Editing an antibody against a DUF4430 domain-containing protein

The target is a DUF4430 domain-containing protein from Euteleosteomorpha, possibly a single domain of it: MNCVFTWFVWCEALLLSLLPWTLTEAPPMIPIAIMVKNTLQNKPLQTYKTEVISGGILLGAMTRLRDSDAGFTFTFSDNVNYGPYLESVNGVTGNNEAHTYWELLANVTNGGFQRTEVGIGCIIPSPYQQIILNFTVW

The starting antibody Fv, with its heavy chain (HC) and light chain (LC) each numbered sequentially: VH: QVQLVQSGAEVKKPGASVKVSCKASGYDFEYSEFHWVRQAPGQGLEWMGYIVPGLDDIKYNEKFKGKATMTSDTSASTAYMELSSLRSDDTAVYYCARDGALNGPTLLYWGQGTTVTVSS VL: DIVMTQSPSTLSASVGDRVTITCKASQSVNRNLAWYQQKPGKAPKLLISDAKKLQSGVPSRFSGSGSGTEFTLTISSLQPDDFATYFCQQFDLLPLTFGQGTKLEIK

All structures and binding outcomes here are computed predictions, not measurements.

Problem: LC L93, in CDR-L3, rests against target K43. What does LC L93Y do?

Solution: The design is less likely to bind, by the model, so the edit is dropped. Tyrosine still meets target K43, and HC D28 gains a salt bridge to target K49. These contacts do not explain the decline.

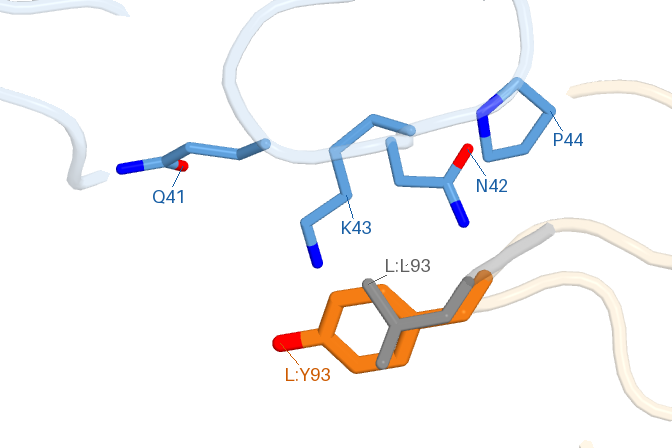
LC L93Y beside target Q41 to P44, with the old side chain gray, the new one orange and target residues blue. Each close-up shows one of several predicted models, with close polar atoms joined by dashes; the discussion ignores those that don't recur across predictions.

Problem: HC D28, in CDR-H1, grazes target Q130, while LC D92 holds target K43 through a salt bridge and a backbone hydrogen bond. How does HC D28T/LC D92E fare?

Solution: The modelled interface holds level, and the parent sequence stays. Threonine finds no lasting contact, glutamate keeps only the salt bridge, and HC V52 now meets target L45. Preserving the negative charge may be enough at LC 92.

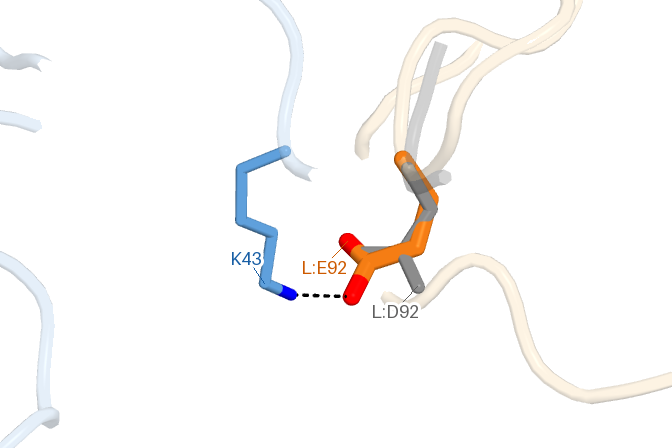
LC D92E beside target K43.

Problem: HC P105, in CDR-H3, sits against target P44. What follows from HC P105F?

Solution: The modelled interface deteriorates sharply, and proline stays. Phenylalanine lies against target Q46 instead, which suggests that its large ring does not fit where proline sits.

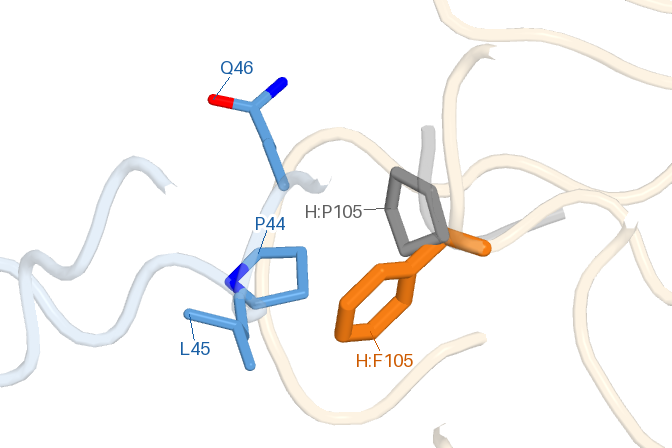
HC P105F with target P44, L45 and Q46.

Problem: HC D28 only brushes target Q130. Does lengthening it with HC D28E matter?

Solution: Predicted binding is about the same, and the edit is not kept. Glutamate makes no stable contact, so this position probably contributes little.

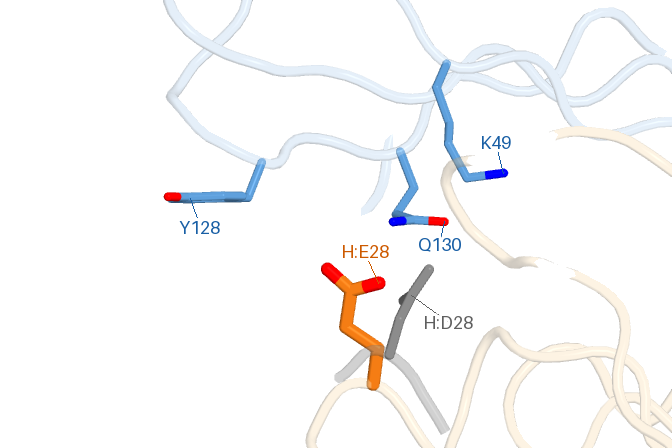
HC D28E with target K49, Y128 and Q130.

Problem: HC G104 skims target T47, and LC L96 leans on target P44. What happens with HC G104Y/LC L96F?

Solution: By the model, this design is far less likely to bind, and it is discarded. Tyrosine only grazes target T47, D69 and A70. Phenylalanine stays on target P44, but LC L94 loses a backbone hydrogen bond to target N42. Either ring could be nudging CDR-L3 out of place.

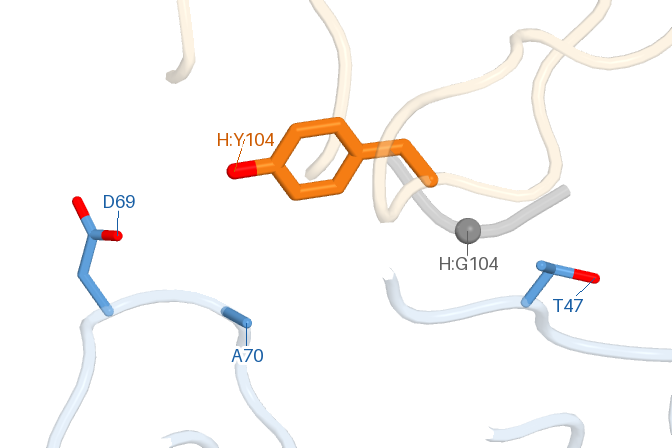
HC G104Y with target T47, D69 and A70.

Problem: LC L93 and LC L96 lie against target K43 and P44, respectively. What comes of LC L93S/L96W?

Solution: The modelled interface deteriorates severely, so both leucines remain. The antibody cannot be placed reliably, leaving no new contacts to read. Tryptophan may crowd target P44, though its effect cannot be separated from serine's.

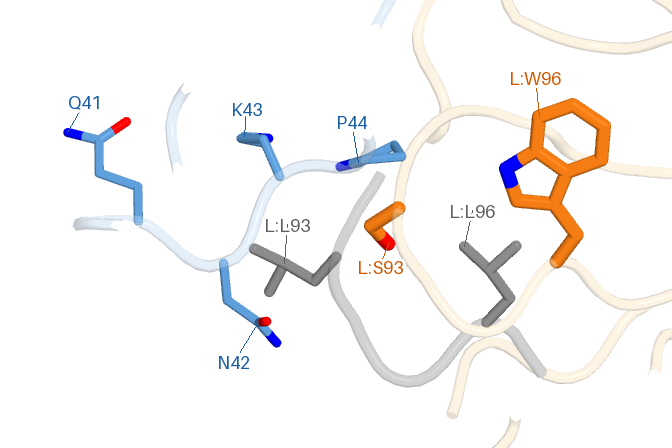
LC L93S/L96W with target Q41 to P44.

Problem: HC D57, in CDR-H2, lightly touches target K37, and HC P105 meets target P44. How about HC D57Q/P105H?

Solution: Binding becomes much less likely, by the model, and neither edit is kept. Glutamine brushes target L45, histidine brushes target L45 and Q46, and HC L55 gains contact with target M35. Like phenylalanine, histidine gives up target P44, which may account for part of the loss.

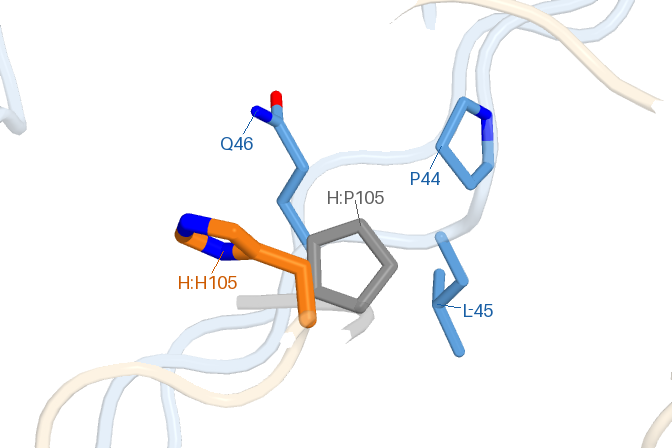
HC P105H with target P44, L45 and Q46.

Problem: HC P105 and LC L93 contact the neighboring target residues P44 and K43. What does HC P105I/LC L93W do?

Solution: The parent sequence stays, as the modelled interface deteriorates greatly. Isoleucine touches target P44 and Q46, and tryptophan retains target K43, so lost contacts are no explanation. Both positions have already fared poorly with a larger residue alone, hinting at limited room.

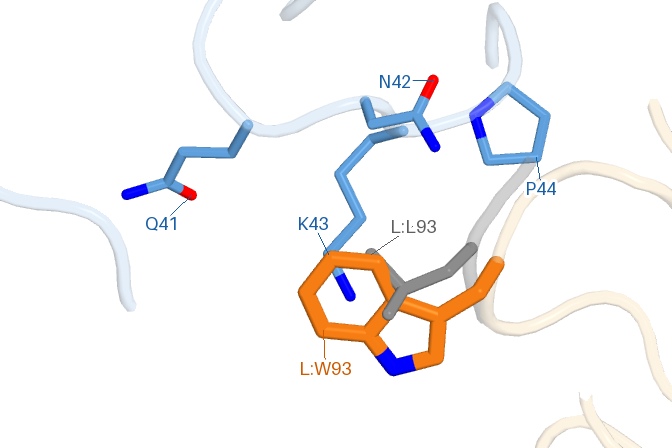
LC L93W with target Q41 to P44.

Problem: HC D99, in CDR-H3, just reaches target T47. What if HC D99N removes its charge?

Solution: The design is about as likely to bind, by the model, and is not adopted. Asparagine keeps the faint contact, while HC P105 slips off target P44. Neither the charge nor that proline contact appears essential.

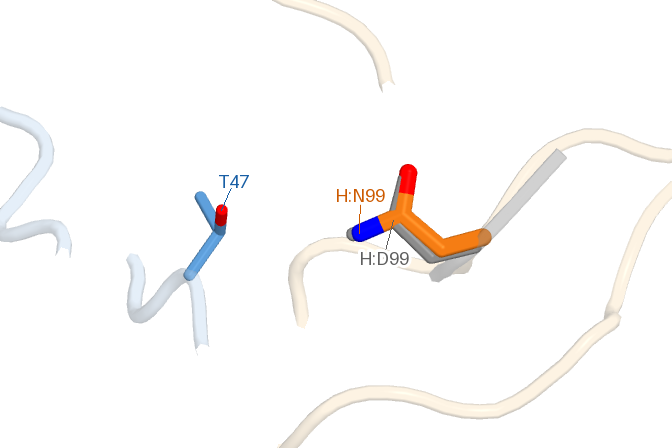
HC D99N beside target T47.

Problem: HC L55 nestles against target F113 and I132, and LC D92 pairs with target K43. Where does HC L55W/LC D92Q lead?

Solution: The model makes this design far less likely to bind, and it is set aside. No dependable placement emerges. Glutamine cannot form the salt bridge, and tryptophan may overfill the hydrophobic patch, so either could be responsible.

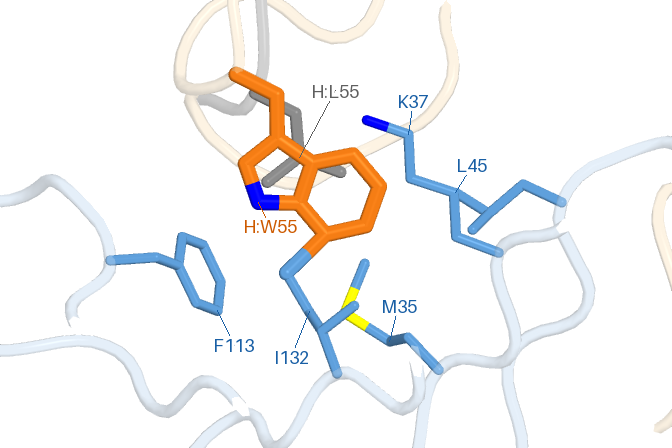
HC L55W with target M35, K37, L45, F113 and I132.

Problem: HC Y50 skims target P44 and L45, while LC L93 rests on target K43. What is the effect of HC Y50S/LC L93D?

Solution: The modelled interface deteriorates, leaving the parent sequence in place. Serine has no persistent contact, and aspartate only brushes target Q41 to P44. Both edits remove nonpolar surface, which probably loosens the fit around this target loop.

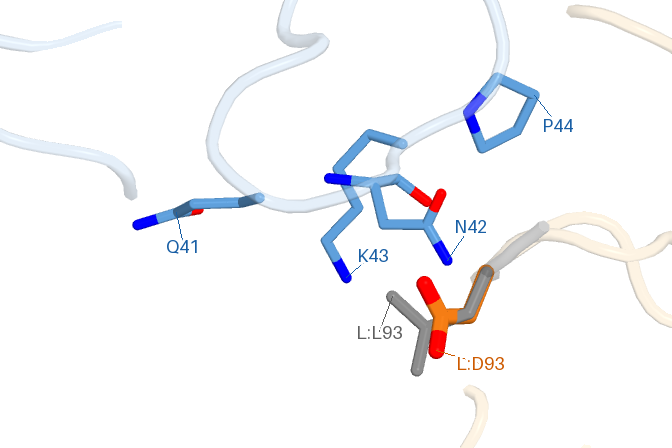
LC L93D with target Q41 to P44.

Problem: LC L94 lies along target N42, K43 and P44, and its backbone hydrogen-bonds to that asparagine. Does LC L94I make a difference?

Solution: The modelled interface improves, and LC L94I joins the parent sequence. The contacts are unchanged and do not explain the gain. Isoleucine branches closer to the backbone and might steady the hydrogen-bonded conformation.

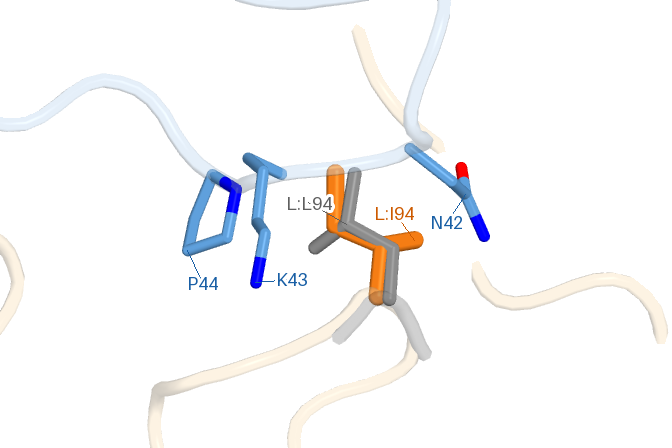
LC L94I with target N42, K43 and P44.

Problem: In this parent sequence, HC D57 lightly touches target K37 and L45. How does HC D57S compare?

Solution: It is less likely to bind, by the model, so aspartate stays. Serine holds no stable contact. A loose attraction between the acid and target K37 may have been useful even without a salt bridge.

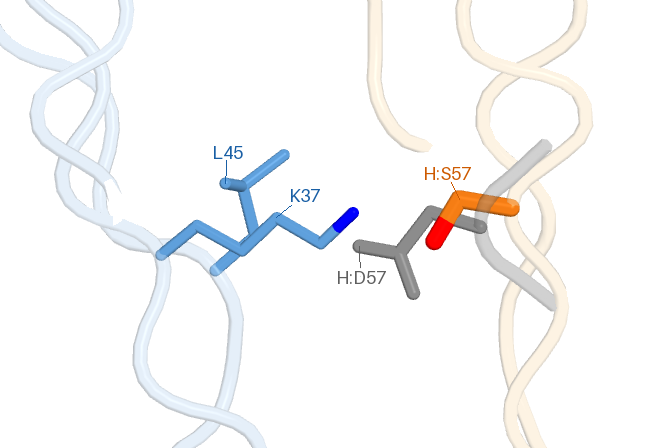
HC D57S with target K37 and L45.

Problem: HC E33, in CDR-H1, rests against target L45, and HC P105 against target P44. What does HC E33Q/P105N bring?

Solution: By the model, the design is more likely to bind, and both edits carry forward. Glutamine stays against target L45, while asparagine keeps target P44 and hydrogen-bonds to the target L45 backbone. HC N103 gains a backbone-to-backbone hydrogen bond with target T47, and LC L93 leaves target K43. Unlike proline, asparagine can donate hydrogen bonds, and neutral glutamine may suit a leucine neighbor better than an acid does. Either edit could drive the gain.

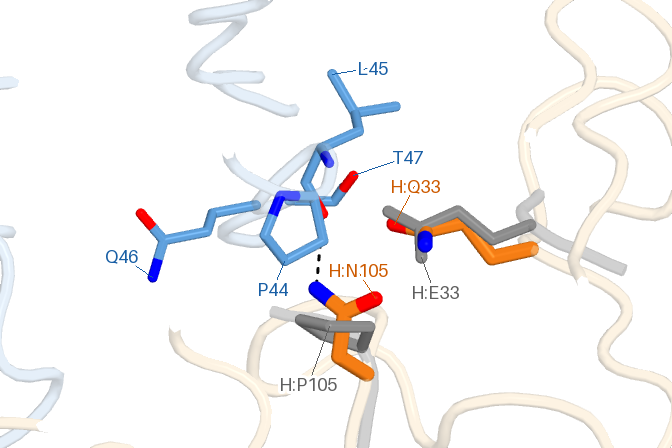
HC E33Q/P105N with target P44 to T47.

Problem: HC A101 grazes target K49, and LC F91 grazes target P44. What happens with HC A101Y/LC F91L?

Solution: The modelled interface improves, and both edits are kept. Tyrosine lies against target T47 and hydrogen-bonds to target Q130, while leucine only brushes target P44. HC K59 gains packing and a hydrogen bond with target T39, and HC L102 reaches target A33. In exchange, HC Q33 and N105 lose their packing against target L45 and P44, and HC N103 loses its backbone bond. Tyrosine plausibly fills space that alanine leaves empty, but neither edit is tested alone.

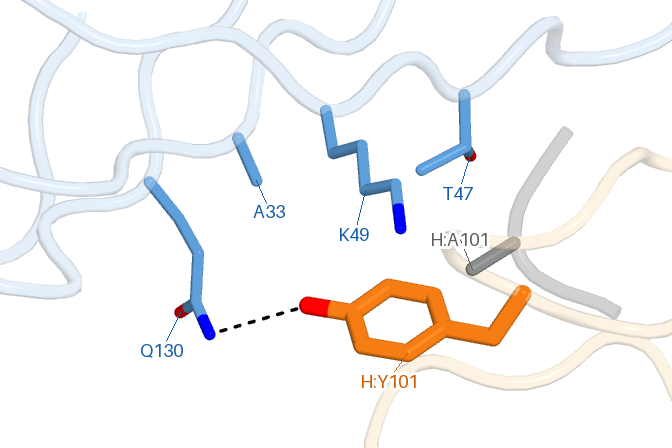
HC A101Y with target A33, T47, K49 and Q130.

The best design combines HC E33Q/A101Y/P105N with LC F91L/L94I and is far more likely to bind than the start, by the model: VH: QVQLVQSGAEVKKPGASVKVSCKASGYDFEYSQFHWVRQAPGQGLEWMGYIVPGLDDIKYNEKFKGKATMTSDTSASTAYMELSSLRSDDTAVYYCARDGYLNGNTLLYWGQGTTVTVSS VL: DIVMTQSPSTLSASVGDRVTITCKASQSVNRNLAWYQQKPGKAPKLLISDAKKLQSGVPSRFSGSGSGTEFTLTISSLQPDDFATYFCQQLDLIPLTFGQGTKLEIK

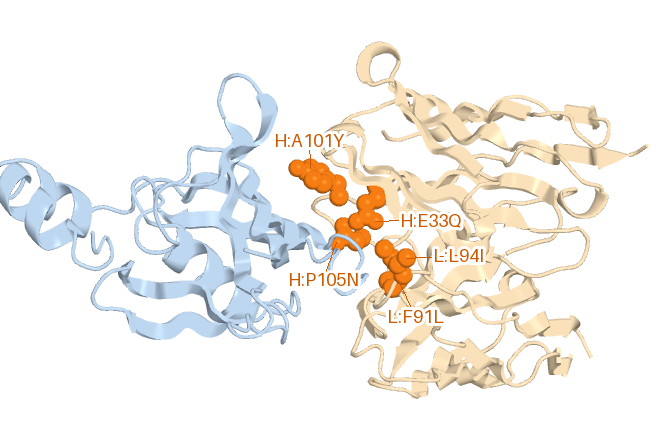
The final complex, with the target pale blue, the binder pale orange and side chains that differ from the start as orange spheres.

The final interface is confidently predicted, and it centers on the target stretch from N42 to T47. Here the predictions favor an acid at LC 92 for target K43, isoleucine at LC 94 with its backbone bonded to target N42, and leucines at LC 93 and 96 against target N42 and P44. The HC supplies neutral hydrogen-bonding side chains: in the final complex, HC Q33 and Y50 bond to the target L45 backbone, and HC N105 to that of target T47.

Around that stretch, the favored design places tyrosines at HC 31 and 101 near target Q130, leucine at HC 55 against target F113, leucine at HC 102 against target A33 and K49, and lysine at HC 59 against target T39. Aspartate is preferred to serine at HC 57.

The predictions argue against aromatic rings at HC 105 and LC 93. Less certainly, since the evidence comes from paired edits, they also disfavor extra bulk at LC 96 or HC 55, shrinking HC Y50, and removing the charge at LC 92.